# Mutational analysis of a nanobody against a macro domain

The nanobody covers a largely hydrophobic surface of a macro domain-containing protein from Clupeocephala. This surface consists of several strands and their adjoining loops, with helices at the edge. All structures and binding outcomes described here come from computation, not experiment.

Target sequence: MGEVGEEERSRLRDCYHHSLQKATDTKLRTVAFPCISTGIYGYPPEQAVHVALETVRKYLDEHHEKLDRVIFCVFLPTDKELYLKNLPLYFPSGESTHTHLNSSCFLVGE

Starting nanobody: QVQLQESGGGLVQAGGSLRLSCAASGTIDEILMAGWYRQAPGKEREFVATILLEDITFYADSVKGRFTISRDNAKNTVYLQMNSLKPEDTAVYYCAVMALSGGLADYWGQGTQVTVSS

Structure prediction before any mutation:
């Protein structure tokens, strides 16, 4: 079944969370991420996108006073398609945070 | 408006080292992040390393501990120090940069060949 377990999911979640925490500890208001899942842990790409988006959404919800926005800079076309597909699940348009900077970058946050 | 030039590739024996450079030229207000990707013949381009503002770095598992990404802001240059090279590292290495230059845009270099002989 090629699936990753909760231990591997937790490690990927920790990569995003630790990076966000380091940014806020150094007083940054904006953080840009590549697609970390690519080439890391052999993680299935779409599952990795869900982890990335969920982790960032929860962090922004919990720490909105410390961080204004997160930018996903997704250079590979296949990763970009996955982000475009899944971004609305975590950052829907309307009353919540919103984002599109250009063809490779998606801004989320408040 | 922004051009990237990779250099430092070449032929090296397994166990050796190379340092790749990616110099950004043109009008650049700020580099938000930079990364290295590689593509071996017949394979898809894959992630190698990235550096964000404030020197937050990420590496592919296959290179972690052997490669180090860094940057020199005064020169608008990004580096990849590649140690303990293996034949599996043979690829064209591409620099990618997300920068502000009159607007936010991504840029790719044309690539530099790294060949690691056994």
């Amino acid at each position: 079944m090629g699936e990753v377990g909760e231990e591997e999911r937790s490690r990927l979640r920790d990569c995003y969370h630790h990076s966000l925490q380091k940014a806020t500890d150094t007083k940054l208001r904006t953080v840009a991420f590549p697609c970390i899942s690519t080439g890391i842990y052999g993680y299935p790409p779409e599952q990795a996108v869900h982890v990335a988006l969920e982790t960032v959404r929860k962090y922004l919800d919990e720490h909105h006073e410390k961080l204004d926005r997160v930018i996903f800079c997704v250079f590979l076309p296949t990763d970009k398609e996955l982000y475009l597909k899944n971004l609305p699940l975590y950052f829907p348009s309307g009353e919540s945070t919103h984002t599109h900077l250009n063809s490779s970058c998606f801004l989320v946050g408040e | 408006q922004v051009q990237l030039q990779e250099s430092g590739g070449g032929l090296v024996q397994a166990g050796g080292s190379l340092r790749l450079s990616c110099a950004a030229s043109g009008t650049i207000d700020e580099i938000l992040m930079a990364g290295w990707y590689r593509q071996a013949p017949g394979k898809e381009r894959e992630f190698v390393a990235t550096i964000l503002l404030e020197d937050i770095t990420f590496y592919a598992d296959s290179v972690k501990g052997r490669f180090t990404i860094s940057r020199d802001n005064a020169k608008n240059t990004v580096y990849l120090q590649m140690n303990s090279l293996k034949p599996e590292d043979t690829a064209v290495y591409y620099c990618a940069v997300m920068a502000l230059s009159g607007g936010l845009a991504d840029y790719w270099g044309q690539g530099t060949q790294v060949t690691v002989s056994s």

Residues are numbered sequentially along each chain, not by an antibody scheme. Every mutation is in the nanobody, and each variant is built on and compared with the template, the best design so far.

## M33L

Met33 in CDR1 rests against target Ala32, Phe33, Pro34, Cys73 and Phe75. All told, the M33L variant is predicted to bind more strongly, and it becomes the template. Leucine touches the same residues, so the contacts do not explain the gain, although a less flexible side chain may be easier to order on binding.

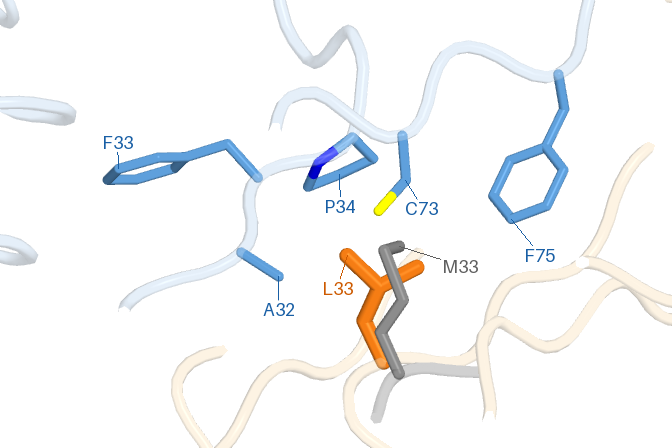
M33L, with the old side chain in gray, the new one in orange, and target Ala32, Phe33, Pro34, Cys73 and Phe75 in blue. Dashes in these pictures mark polar contacts in a single prediction; a bond that most other predictions lack is treated as absent in the text.

## I56G and A105M

Ile56 in CDR2 contacts target Ser19 and Lys22, while Ala105 in CDR3 grazes target Asn102. Incorporating both mutations is expected to reduce affinity sharply. No reliable binding mode emerges. Glycine may forfeit packing against the target helix, but the methionine could also be responsible.

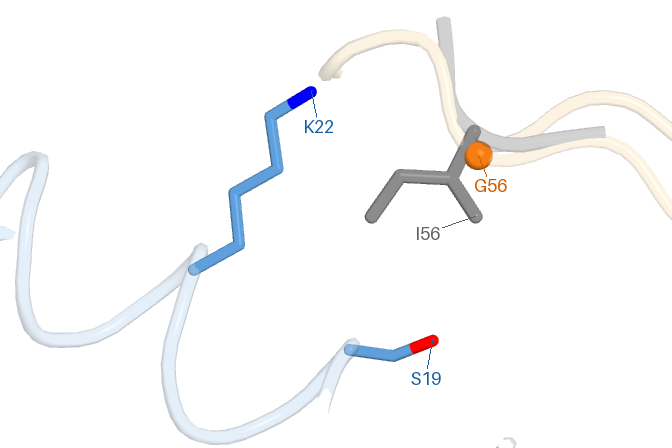
I56G, overlaid on the template's pose, with target Ser19 and Lys22.

## Y59I

Tyr59 in CDR2 only brushes target Ile40. When Y59I is modeled, the complex is essentially unaffected, and the template is retained. Isoleucine makes the same marginal contact, suggesting a peripheral position.

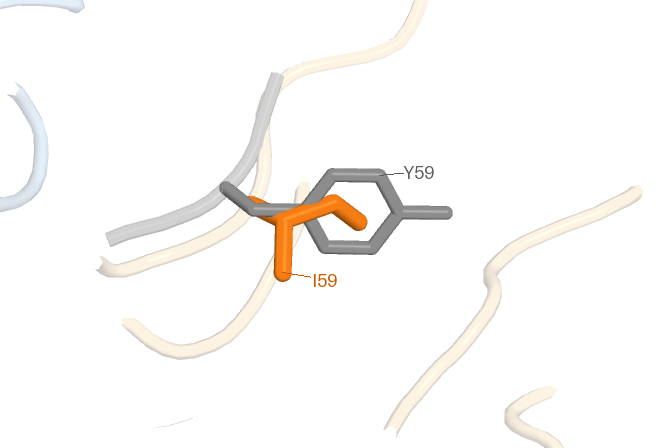
Y59I, with no target residue near enough to be drawn.

## F58W and L104I

Phe58 in CDR2 lies against target Cys15 and Ile36. Leu104 in CDR3 touches target Ile71 and forms a backbone hydrogen bond with target Asn102. Following these mutations, the nanobody is predicted to bind far less tightly. Its placement becomes uncertain, perhaps because tryptophan is too bulky or because β-branched isoleucine disturbs the hydrogen bond.

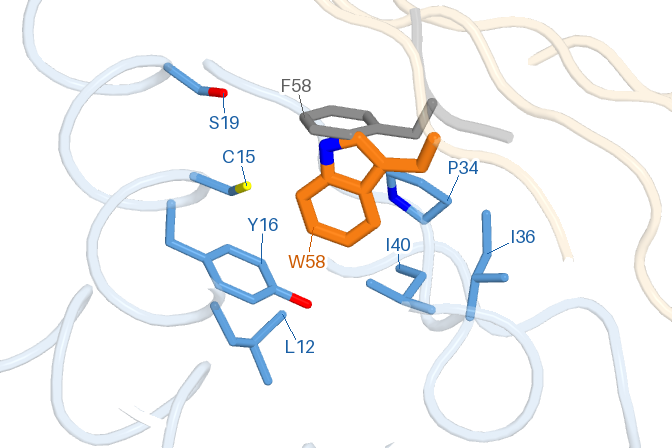
F58W among target residues including Cys15, Ser19, Pro34 and Ile36.

## L32T, L33Y and F58M

Leu32 in CDR1 skims target Ala32, Leu33 covers the patch between target Ala32 and Phe75, and Phe58 meets target Cys15 and Ile36. Set against the template, this variant is far inferior in predicted binding. The complex has no dependable geometry. Tyrosine may crowd the patch, although its effect cannot be separated from the other two changes.

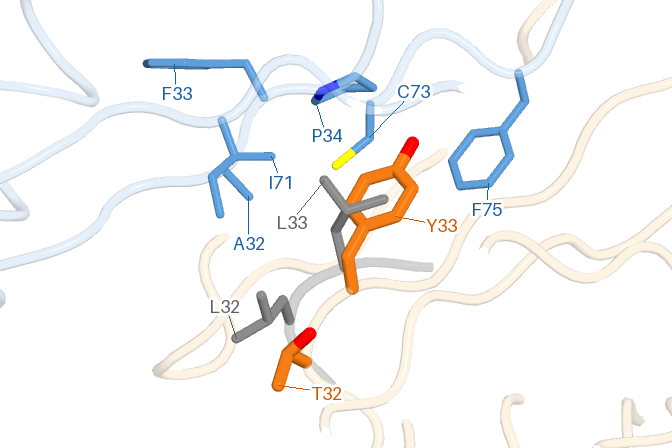
L33Y and L32T with target Ala32, Phe33, Pro34, Ile71, Cys73 and Phe75.

## L33T, E54L and F58E

Leu33 and Phe58 supply nonpolar packing, whereas Glu54 in CDR2 barely reaches target Lys22. Carrying these mutations, the modeled complex appears much less stable than the template. No convincing arrangement is found, plausibly because threonine and glutamate bring polar groups to hydrophobic surfaces.

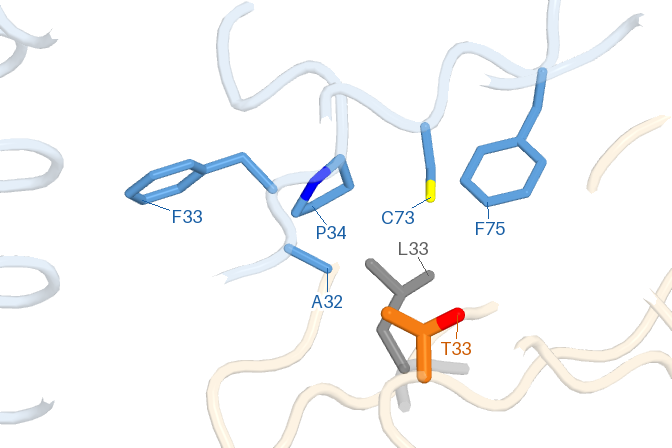
L33T with target Ala32, Phe33, Pro34, Cys73 and Phe75.

## L33P, E54A and D106N

Leu33 fills its patch, and Glu54 lies near target Lys22. Asp106 in CDR3 contacts target Phe75 and hydrogen-bonds to target Ser104. Overall, this variant is predicted to bind more weakly.

Pro33 keeps only the contact with target Ala32, and Asn106 stays against Phe75 but loses the hydrogen bond. Ala54 gains packing and a backbone hydrogen bond with target Lys22, and nanobody Met98 reaches target Ile71. These gains apparently fail to offset the losses.

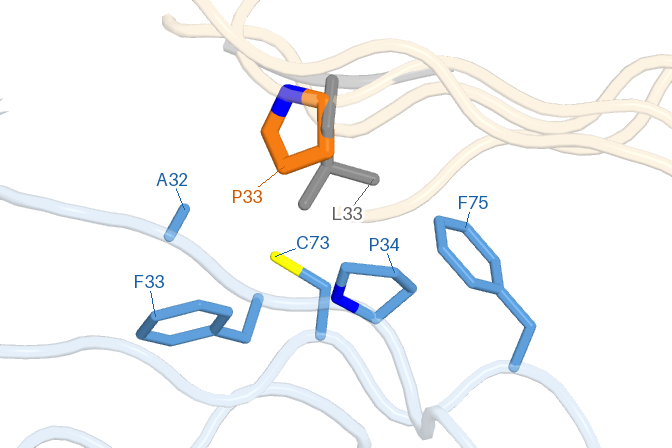
L33P with target Ala32, Phe33, Pro34, Cys73 and Phe75.

## L33W

Leu33 sits between target Pro34 and Phe75 and their neighbors. Introducing L33W is expected to lower affinity greatly. The nanobody no longer docks reliably. Since this is the only change, hydrophobicity alone seems insufficient here, and the indole ring is probably too large.

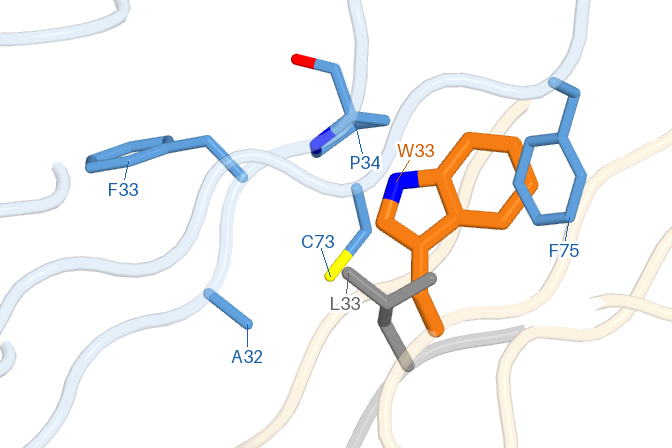
L33W with target Ala32, Phe33, Pro34, Cys73 and Phe75.

## E54D and D106L

Glu54 makes slight contact with target Lys22, and Asp106 engages target Phe75 and Ser104. When both mutations are modeled, the complex is strongly destabilized. No trustworthy structure results. Leucine cannot form the side-chain hydrogen bond, but the shorter acid at position 54 may also matter.

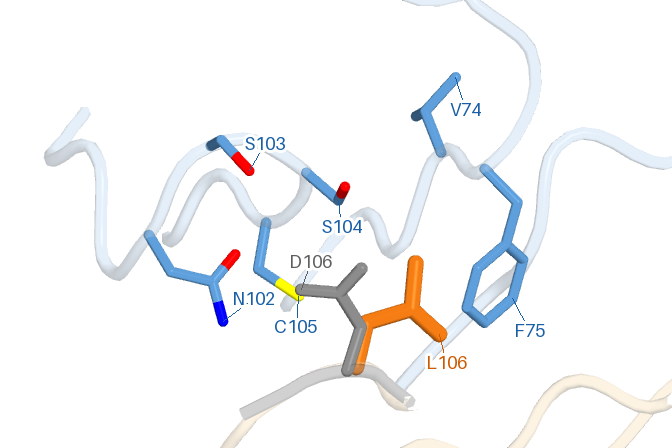
D106L, overlaid on the template's pose, with target residues including Phe75, Asn102 and Ser104.

## L52A, E54A and D106E

Leu52 in CDR2 rests on target Phe33 and Pro34, Glu54 grazes target Lys22, and Asp106 contacts target Phe75 and Ser104. With these mutations, the nanobody is predicted to bind more tightly, and all three enter the template.

Glu106 preserves the aspartate's interactions and adds a salt bridge to target Lys80, probably through its longer reach. Ala52 only brushes target Ala32, while Ala54 meets target Leu28. Nanobody Phe47 shifts from target Ile40 to Pro34 and Ile36, Ile56 exchanges target Ser19 for Ala23, and Leu53 leaves target Leu28. The smaller CDR2 side chains may let the nanobody resettle, but no single mutation can be credited.

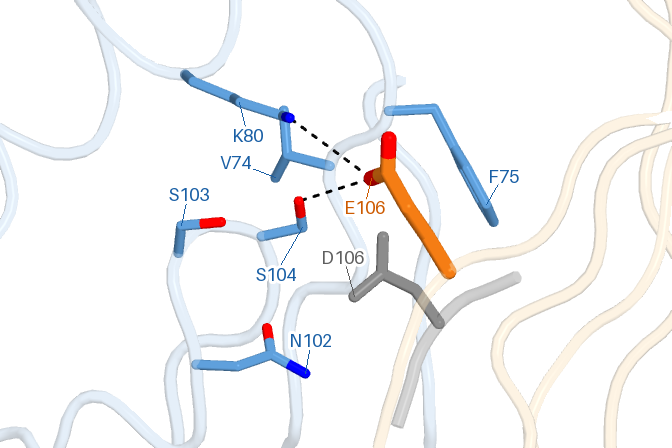
D106E with target residues including Phe75, Lys80 and Ser104.

## A34S

Ala34 in CDR1 has no consistent target contact. The A34S variant is practically indistinguishable from the template in computed binding and is not carried forward. Serine also stays clear of the target, which likely explains the result.

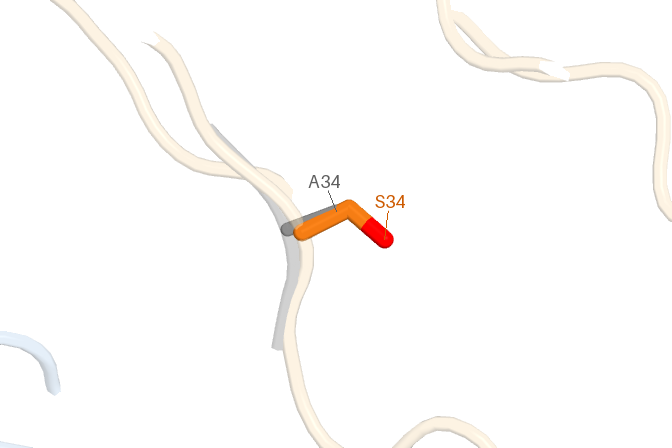
A34S, with no target residue within drawing range.

## L33R and L104I

Leu33 occupies its hydrophobic patch. Leu104 now lies against target Leu101 and Cys105, still hydrogen-bonded to Asn102. With both replaced, the modeled complex appears far less stable. Its geometry is unresolved. Burying arginine's charge is probably costly, although L104I, present in an earlier unfavorable pair, may contribute.

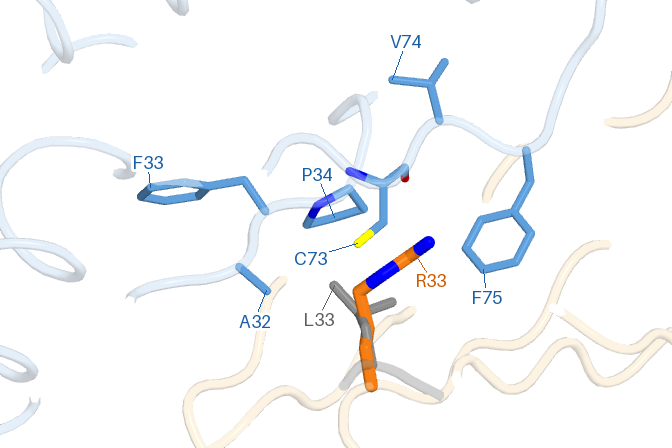
L33R, overlaid on the template's pose, with target residues including Phe33, Pro34, Cys73 and Phe75.

## L33Y and F58T

Leu33 and Phe58 both contact target Phe33 and Pro34, and Phe58 also reaches target Ser19 and Ile36. On balance, this variant is predicted to bind much more weakly. No well-defined complex is obtained. Tyrosine may overfill one site, and threonine may leave the other underpacked.

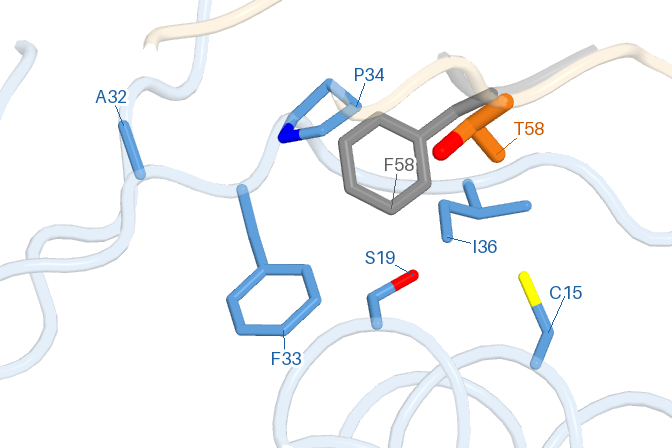
F58T, overlaid on the template's pose, with target residues including Ser19, Phe33, Pro34 and Ile36.

## L33M and E106L

Leu33 covers the central patch, while Glu106 interacts with target Phe75, Lys80 and Ser104. Incorporating these mutations is expected to leave affinity about the same, so the template stands.

Met33 reproduces the leucine's contacts, and Leu106 retains only target Phe75. Nanobody Leu32 gains target Cys73, while Met98 loses target Phe75. The salt bridge and hydrogen bond therefore seem dispensable in this background, and leucine at 106 may not account for the earlier E54D and D106L result by itself.

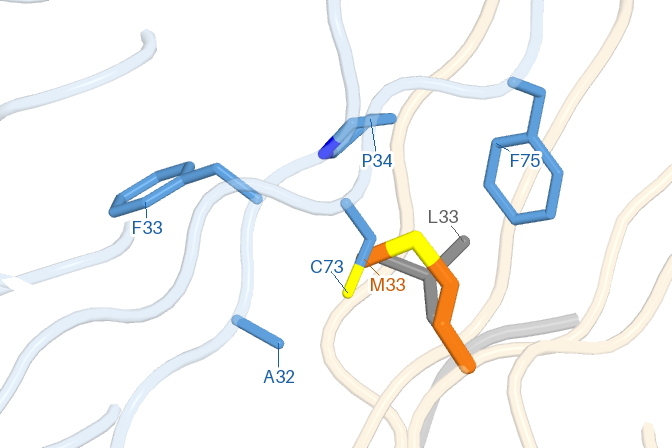
L33M with target Ala32, Phe33, Pro34, Cys73 and Phe75.

## I56P

Ile56 leans on target Lys22 and Ala23. When I56P is modeled, the complex is greatly destabilized. Proline loses both contacts and only skims target Ser19. Like the glycine tried earlier, it probably lacks the reach to cover this helix, and it may also distort CDR2.

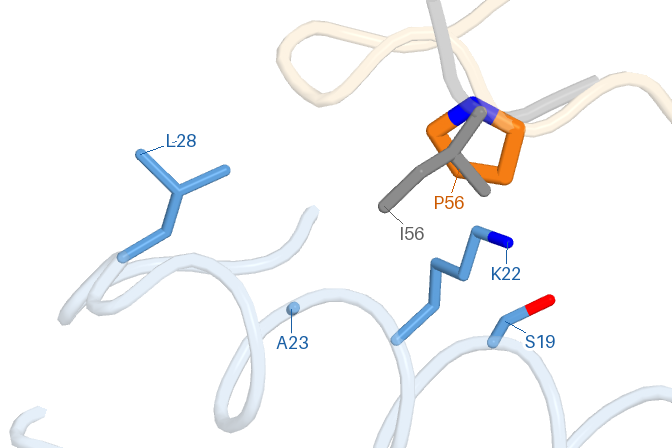
I56P with target Ser19, Lys22, Ala23 and Leu28.

## A54G and G103D

Ala54 contacts target Leu28, whereas Gly103 in CDR3 has no persistent partner. After these mutations, the nanobody is predicted to bind more tightly, and both are kept.

Gly54 barely reaches target Leu28, and Asp103 makes no steady contact, so neither explains the gain directly. Nanobody Leu32, Ala52 and Leu53 now pack against target Cys73, Ala32 and Thr30, respectively, while Ile56 releases target Lys22. A small adjustment of the loops may be responsible.

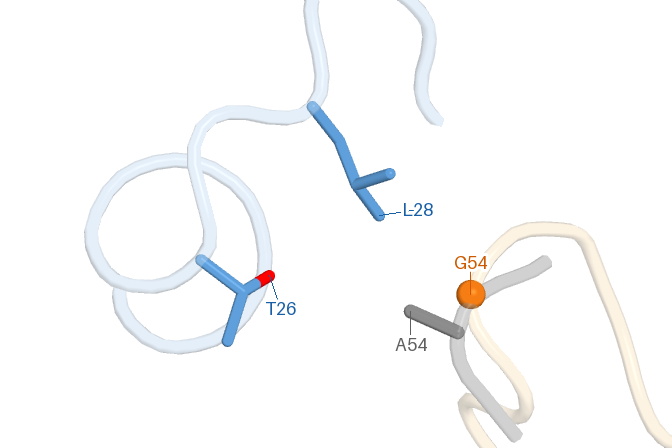
A54G with target Thr26 and Leu28.

## Final design and target preferences

The best design carries M33L, L52A, E54G, G103D and D106E. It is predicted to bind far more strongly than the starting nanobody, with a confidently modeled interface.

Final nanobody: QVQLQESGGGLVQAGGSLRLSCAASGTIDEILLAGWYRQAPGKEREFVATIALGDITFYADSVKGRFTISRDNAKNTVYLQMNSLKPEDTAVYYCAVMALSGDLAEYWGQGTQVTVSS

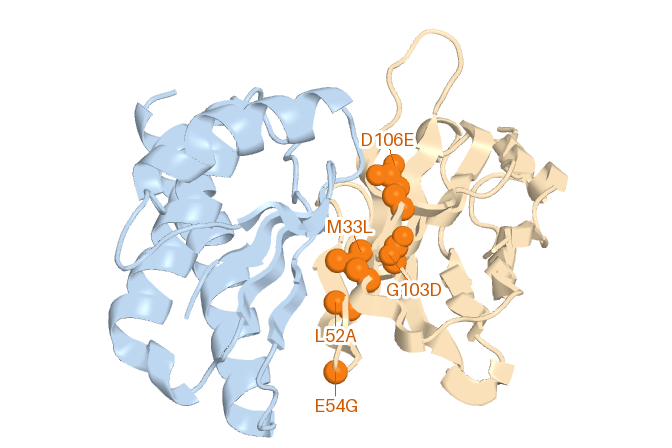
The final complex, with the target in pale blue, the nanobody in pale orange and the side chains that differ from the start as orange spheres.

The predictions favor a hydrophobic core centered on target Phe33, Pro34, Cys73 and Phe75. Nanobody position 33 suits a medium-sized nonpolar residue, leucine or methionine. Every variant with an aromatic, polar, charged or proline residue there fares worse, although only tryptophan is tested alone. Nanobody Tyr37, Ala96, Met98 and Trp108 also surround target Phe75, and Phe47 covers target Pro34 and Ile36, but these positions are not varied.

Around this core, the models favor keeping nanobody Ile56 against the target helix and avoiding proline there. Phe58 and Leu104 also appear worth retaining, though they are replaced only in combinations. Small residues at 52 and 54 accompany the later gains. Glutamate at 106 can pair with target Lys80 and Ser104, but does not seem essential. The single changes at nanobody positions 34 and 59, which lie at or beyond the edge of the interface, make little predicted difference.